A serine on one of the target's helices sits where three side chains of a nanobody meet, one of them hydrogen bonded to it. The target is an anti-sigma regulatory factor (a Ser/Thr protein kinase) from Actinomycetes. All structures and outcomes here are model predictions, untested by experiment.

Target sequence: MDTDGAAADEHDGDDRAGPVADLHCPAVPAEPERLAGLRRALTEWAERIGMAVEQVEVVALAGYEALANVAAHAYPDGGGVLDMHAVYRPDTAQVEVTVSDHGSWRRPPAERADMGGRGLVLIRSLAEQAEVTAGTSGTTVRMAWTVVPQAEAVRPSPP

Starting nanobody: QVQLQESGGGLVQAGGSLRLSCAASGRTSGIILVGWYRQAPGKEREFVATISRFGTTHYADSVKGRFTISRDNAKNTVYLQMNSLKPEDTAVYYCAALPPGRYDYGDPSDIPFYYWGQGTQVTVSS

Predicted starting complex, target first:
């Protein structure tokens, strides 16, 4: 392969994956029309890491479910914002995605599979680790995966 | 289109075992998650277990240690092994599958559905 001479050698054992900057989406209005853009950002970010295509879909879906739960449940009177943050730690091959709100959920998110809880069951089924921390100042959903690399470096082929 | 067919239900005494199967047919490539849900009469449908495309499993607390979900390499079939059955496990058990793709969540009451089977009855007698 052509530019794999960048695998140069002795100096870049730690630079091969390179750092991928965190994805920060702070203070996004918790509205349904904003969620598609956030999902696209998360998808594109996960692709830049070199995550296998099927795992990108899993991460994006779990992230979208967390976002949708905020939009549906965190602000019963409307309004409000959410934060989404994603980080990749190449040393451990870990991805962590957090979605936070500052709202007031009427019911604990994990108690019902058929209300907002269906989305939390889905999140827990898709993420290797999932943790929900709820309090009077809001809720944070933390999701984590060990990256499954794409068999060849990520190169979207536009056919 | 994916079609799901459950089998293996029946009547069993408490303490006994059953193995449910969920056979998928149609456009099954790309399914990222398969799960089992159950519904007792007069109750809401509840989560039992899931298995992802990457082998991650997740169980409801009420069945941990007693139920095991698995996939068959001959494929398109997911199993639920149910051991140490209790009368409270009596329910119709449904298989569900989640395809890949982009979901549009415009209305919470209109949440996109998994593909669902027709259900199989499990009855655990005292």
């Amino acid at each position: 392969m052509d530019t794999d001479g960048a695998a140069a050698d002795e100096h870049d054992g730690d630079d091969r994956a390179g750092p991928v900057a965190d994805l920060h989406c702070p203070a996004v209005p918790a509205e349904p029309e904003r969620l598609a853009g956030l999902r696209r950002a998360l998808t594109e970010w996960a692709e830049r890491i070199g995550m296998a295509v099927e795992q990108v879909e899993v991460v994006a879906l779990a992230g979208y479910e967390a976002l949708a739960n905020v939009a549906a449940h965190a602000y019963p009177d409307g309004g409000g914002v959410l934060d989404m943050h994603a980080v990749y730690r190449p040393d451990t091959a870990q991805v962590e995605v957090t979605v936070s709100d500052h709202g007031s959920w009427r019911r604990p998110p994990a108690e019902r599979a058929d209300m907002g809880g269906r989305g939390l069951v889905l999140i827990r089924s898709l993420a290797e680790q999932a943790e929900v921390t709820a309090g009077t100042s809001g809720t944070t959903v933390r999701m984590a995966w060990t990256v499954v690399p794409q068999a060849e470096a990520v190169r979207p082929s536009p056919p | 289109q994916v079609q799901l067919q459950e089998s293996g239900g029946g009547l069993v005494q408490a303490g006994g075992s059953l193995r449910l199967s969920c056979a998928a047919s149609g456009r099954t490539s790309g399914i990222i998650l398969v799960g089992w849900y159950r519904q007792a009469p007069g109750k809401e449908r509840e989560f039992v277990a899931t298995i992802s495309r990457f082998g991650t499993t997740h169980y409801a607390d009420s069945v941990k240690g007693r139920f095991t979900i698995s996939r068959d390499n001959a494929k398109n079939t997911v199993y639920l092994q149910m051991n140490s059955l209790k009368p409270e496990d009596t329910a119709v058990y449904y298989c569900a599958a989640l395809p890949p793709g982009r979901y549009d969540y415009g209305d919470p009451s209109d949440i996109p559905f998994y593909y669902w089977g027709q259900g199989t009855q499990v009855t655990v007698s005292s």

Numbering runs sequentially along each chain, with no antibody scheme. That serine is target Ser125, and its partners are binder Leu33 in CDR1 and Thr50 and His58 in CDR2. Binder Phe54 lies against target Glu54, Gln55, Val58 and Val148, while CDR3 follows the target helix from Leu61 to Ala72. This nanobody is our first working design.

## Mutant 1: H58Y+G101S

Predicted binding with H58Y+G101S improves. In CDR2, His58 rests against target Arg124 and Ser125, and the larger tyrosine ring keeps both while reaching Val121. In CDR3, Gly101 has no stable contact, whereas serine hydrogen bonds to target Arg39. The pose shifts, and binder Pro112 meets target Arg118. Either swap could be responsible, and both enter the working design.

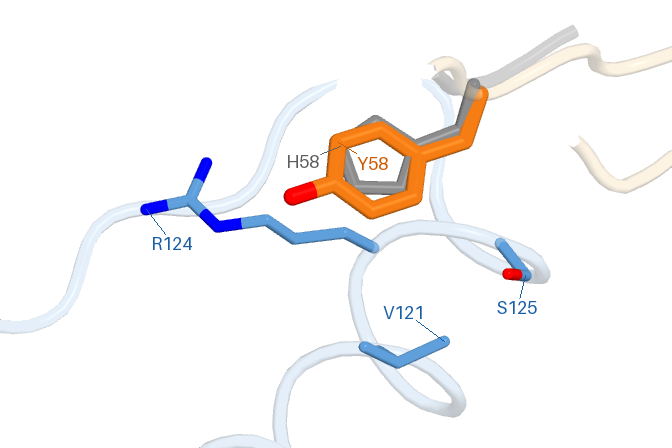
H58Y beside target Val121, Arg124 and Ser125, with the old side chain gray, the new one orange and the target's residues blue. Each close-up shows one of several predicted models, with close polar atoms joined by dashes; the text counts only contacts that most of the models share.

## Mutant 2: Y58D+S101G+D110T

The Y58D+S101G+D110T change seems to hurt modelled binding badly. No reliable pose emerges, so we can reason only from what is removed: the ring against target Val121, Arg124 and Ser125, the serine bonded to target Arg39, and a CDR3 aspartate with a backbone hydrogen bond to target Arg118. Their shares of the loss cannot be separated.

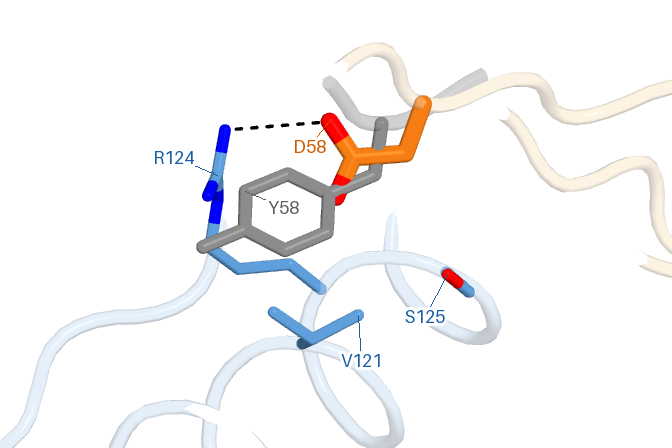
Y58D with target Val121, Arg124 and Ser125.

## Mutant 3: Y58M

The computed effect of Y58M on binding is strongly unfavorable. Replacing this tyrosine alone leaves the nanobody without a convincing placement. Methionine is hydrophobic but flexible, which suggests that greasiness is not enough for the target patch at Val121, Arg124 and Ser125.

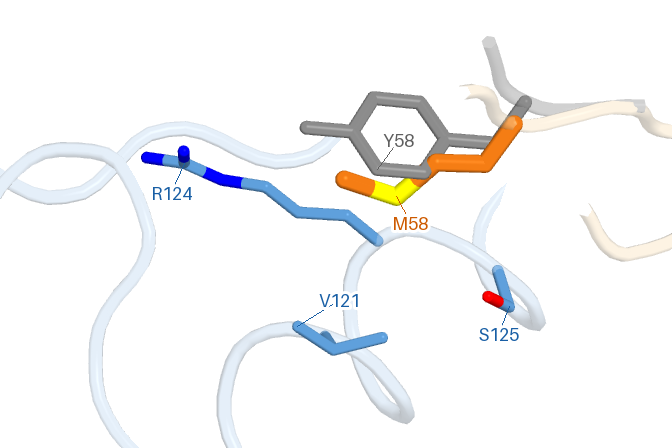
Y58M with target Val121, Arg124 and Ser125.

## Mutant 4: L33T

Binding with L33T is predicted to worsen sharply. In the working design, this CDR1 leucine leans on target Ser125, while the mutant has no dependable pose. Threonine is shorter, more polar and branched near the backbone, so it probably cannot fill the same space.

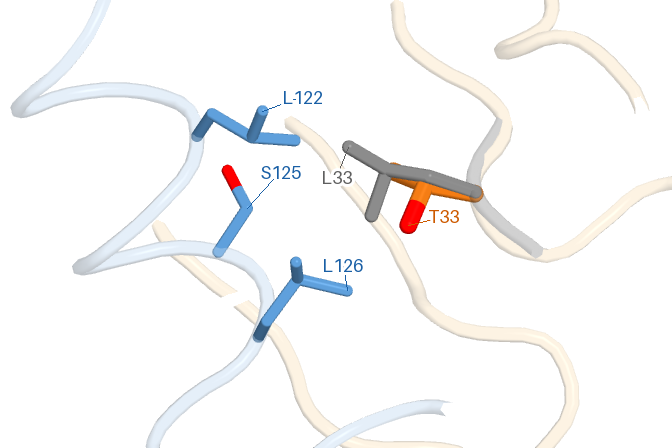
L33T laid onto the working design's pose, near target Leu122, Ser125 and Leu126.

## Mutant 5: Y58L+S101V+Y105T

The Y58L+S101V+Y105T change appears to hurt predicted binding. Binder Leu58 keeps target Arg124 and Ser125 but loses Val121. In CDR3, Val101 trades the hydrogen bond to target Arg39 for a graze of Leu61, and Thr105 lacks the tyrosine's backbone hydrogen bond to target Tyr64.

As the pose moves, binder Leu33 gains target Leu126 and binder Ile32 leaves target Leu61. Each swap gives up a contact, so any of them may contribute.

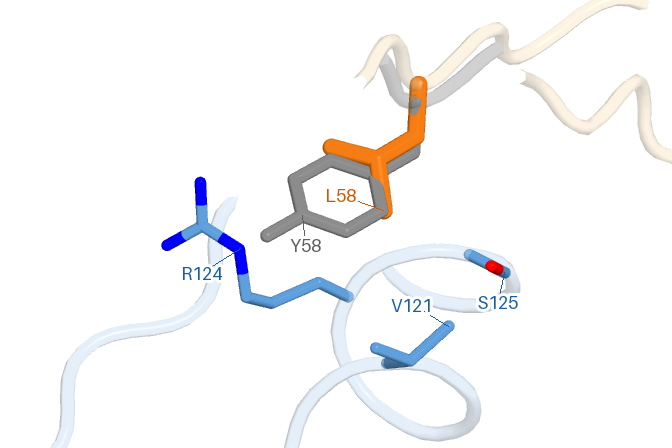
Y58L with target Val121, Arg124 and Ser125.

## Mutant 6: F54W

The modelled effect of F54W is highly unfavorable. This CDR2 phenylalanine sits against target Glu54, Gln55 and Val148, whereas tryptophan meets Val58 and Leu126. The nanobody shifts, and its Pro112 loses target Arg118. The double ring may be too bulky for the original niche.

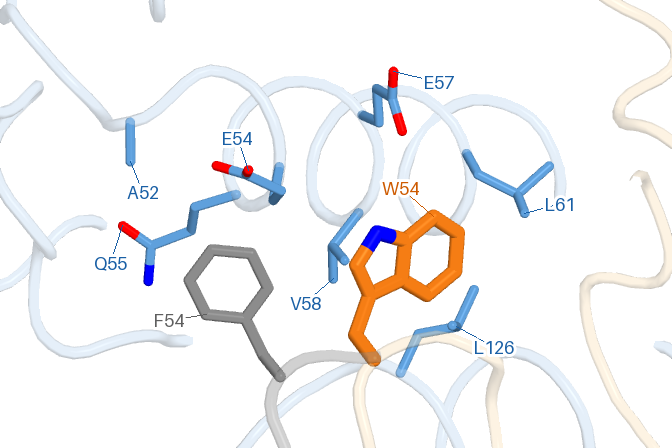
F54W among target residues including Glu54, Gln55, Val58 and Leu126.

## Mutant 7: Y58D+S109D

Expected binding with Y58D+S109D worsens greatly, and no trustworthy pose is found. Ser109 in CDR3 has no lasting contact to lose, so suspicion falls on binder position 58. A short carboxylate there seems a poor substitute for a ring covering target Val121, even with positively charged Arg124 close by.

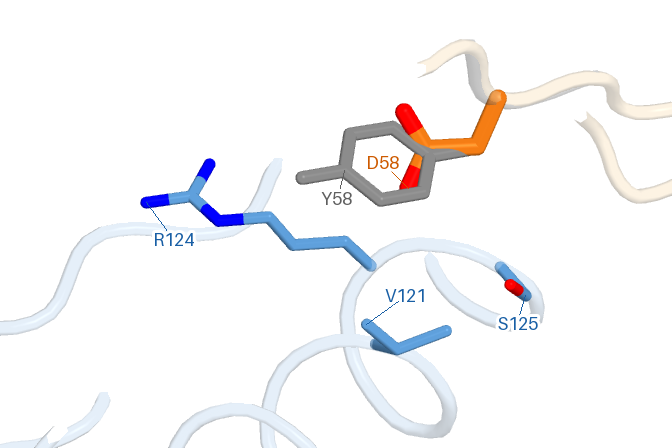
Y58D laid onto the working design's pose, with target Val121, Arg124 and Ser125.

## Mutant 8: V34T+P108T+S109D

The V34T+P108T+S109D change seems to help predicted binding. Position 34 in CDR1 and positions 108 and 109 in CDR3 make no consistent target contact before or after. Elsewhere, binder Leu33 gains target Leu126, while binder Ile32 and Pro112 lose target Leu61 and Arg118, respectively. These contacts do not explain the gain, though altered loop shape might. All three swaps join the working design.

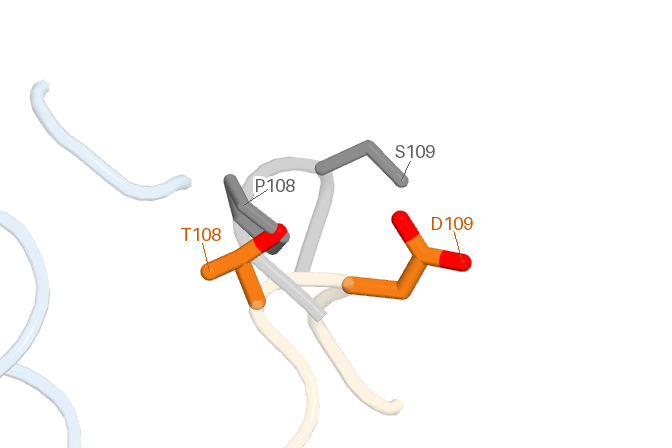
S109D and P108T, with no target residue near enough to draw.

## Mutant 9: Y58K

For Y58K, the predicted effect is very unfavorable. The binder's tyrosine now lies on target Val121 and Arg124, and with lysine the complex has no clear arrangement. Losing the flat ring and bringing a positive charge toward that arginine are both plausible costs.

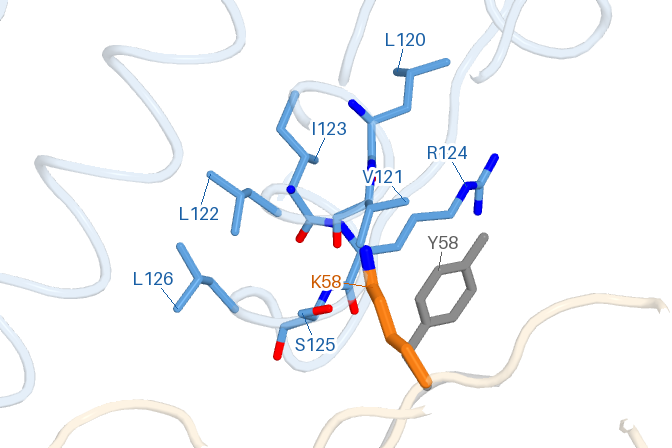
Y58K laid onto the working design's pose, along target Leu120 to Leu126.

## Mutant 10: L33I+Y105M+I111W

Computed binding with L33I+Y105M+I111W worsens markedly. Binder Ile33 retains target Leu126 but lets go of Ser125. In CDR3, Met105 only brushes target Arg39, where tyrosine packs, and Tyr105's neighbor down the loop, position 111, exchanges a faint touch on target Leu122 for tryptophan packing against Arg118. Isoleucine branches near the backbone as threonine does, hinting that position 33 dislikes this shape, but the other swaps cloud the inference.

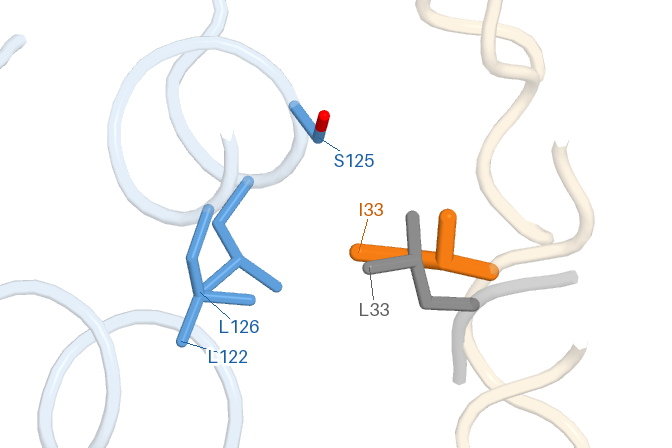
L33I with target Leu122, Ser125 and Leu126.

## Mutant 11: T50Q+Y103L+D107V

The expected effect of T50Q+Y103L+D107V is strongly unfavorable, and the pose becomes uncertain. In the working design, Thr50 hydrogen bonds to target Ser125, while in CDR3 Tyr103 rests on target Leu61 and Asp107 skims target Tyr64. Glutamine may be too long to preserve the bond, and leucine lacks the tyrosine's ring, but no swap is tested alone.

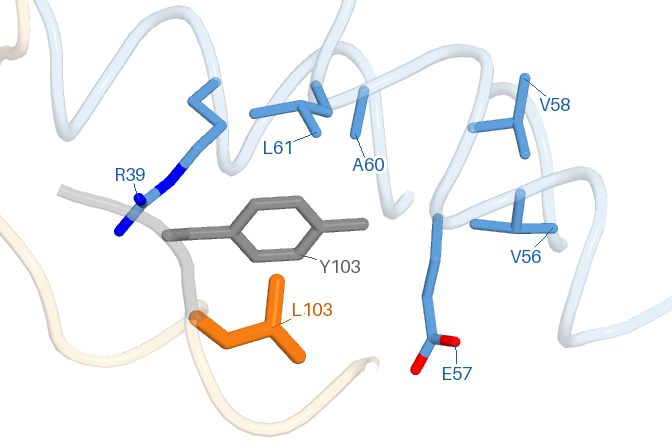
Y103L laid onto the working design's pose, with target residues including Arg39, Glu57 and Leu61.

## Mutant 12: I32Y

Modelled binding with I32Y worsens steeply. This CDR1 isoleucine contacts target Val58, whereas tyrosine lands on Leu61. The pose changes and binder Phe54 loses target Val148, so accommodating the large ring may disturb the packing nearby.

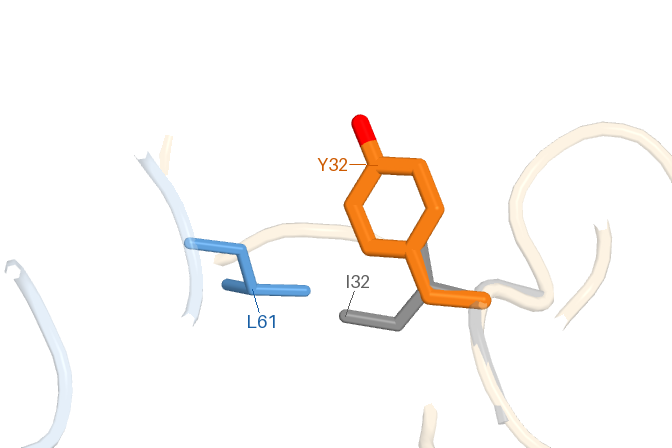
I32Y by target Leu61, with the old binder laid onto the new pose.

## Mutant 13: F54Y

The F54Y change seems to hurt predicted binding severely. The binder's ring keeps target Glu54 and Val58 but loses Gln55 and Val148. Only a hydroxyl is added, and it may lack room or a bonding partner. Together with F54W, this suggests a niche closely fitted to phenylalanine.

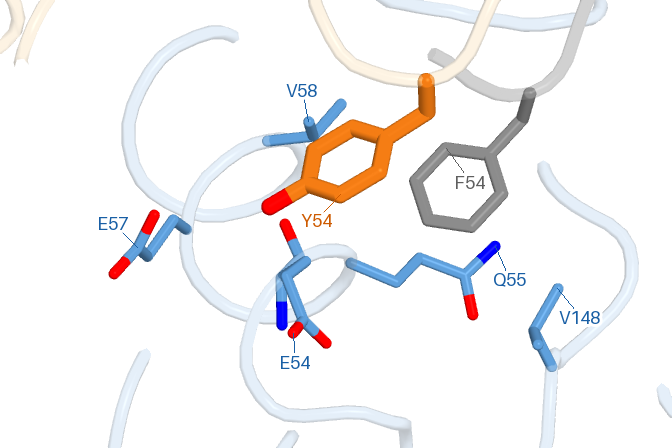
F54Y with target Glu54, Gln55, Glu57, Val58 and Val148.

## Mutant 14: I32M

The computed effect of I32M is unfavorable, though less so than that of I32Y. Methionine keeps target Val58 and adds Glu57 and Leu61 in a shifted pose, so touching more of the target does not ensure a better design. Compact isoleucine may seat CDR1 better than either longer replacement.

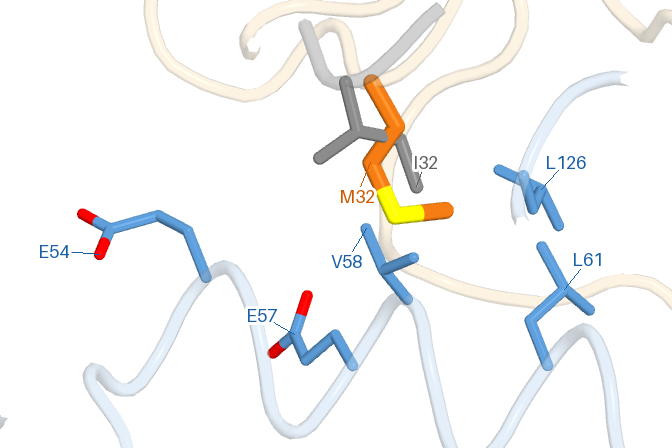
I32M among target residues including Glu57, Val58 and Leu61.

## Mutant 15: R102K

Binding with R102K is predicted to improve. Neither arginine nor lysine at this CDR3 position holds a steady target contact, and the positive charge is retained. The pose shifts, however: binder Tyr103 now packs against and hydrogen bonds to target Arg118, and binder Asp104 gains a backbone hydrogen bond to the same residue. The benefit is probably indirect, arising from how the loop settles. The swap is kept.

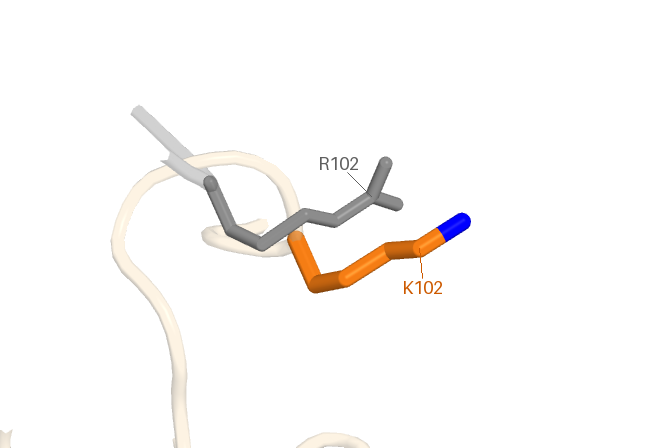
R102K, with no target residue near enough to draw.

## What this target wants

The best design carries V34T+H58Y+G101S+R102K+P108T+S109D. It is predicted to bind far better than the starting nanobody, with a confidently modelled interface.

Final sequence: QVQLQESGGGLVQAGGSLRLSCAASGRTSGIILTGWYRQAPGKEREFVATISRFGTTYYADSVKGRFTISRDNAKNTVYLQMNSLKPEDTAVYYCAALPPSKYDYGDTDDIPFYYWGQGTQVTVSS

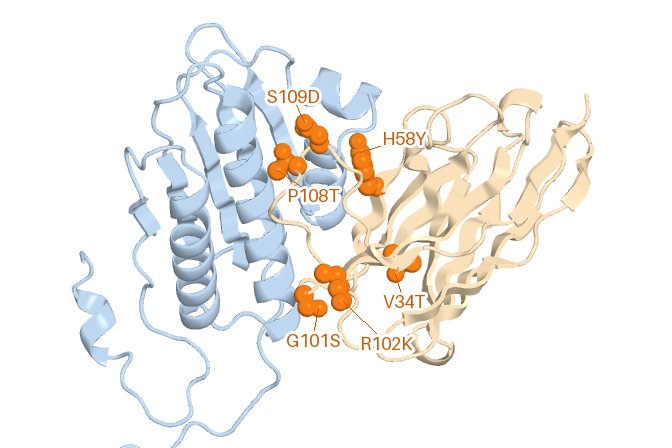
The whole final complex, with the target pale blue, the binder pale orange and side chains that differ from the start as orange spheres.

Around target Val121 to Leu126, the predictions favor a binder with leucine at 33 and tyrosine at 58, alongside framework Phe47 on Val121 and the small hydroxyl side chain of Thr50 bonded to Ser125. Around target Val58, they favor closely fitted hydrophobic groups: binder Ile32 and Phe54, the latter also reaching target Glu54, Gln55 and Val148.

In CDR3, the favored design uses tyrosines that both pack and hydrogen bond. Binder Tyr103 bonds to target Glu65 and Arg118 while lying among Leu61, Tyr64 and Leu122, and binder Tyr105 engages target Arg39 and Tyr64. Target Arg118 also has backbone hydrogen bonds with binder Asp104 and Asp107, and packing from Pro112. Neither tyrosine is swapped alone, so their individual importance is less certain.

The predictions argue against charged or aliphatic replacements for binder Tyr58, larger rings at 54, longer side chains at 32 and, more tentatively, branching near the backbone at 33. They favor preserving this packing while exploring loop positions with no steady target contact of their own.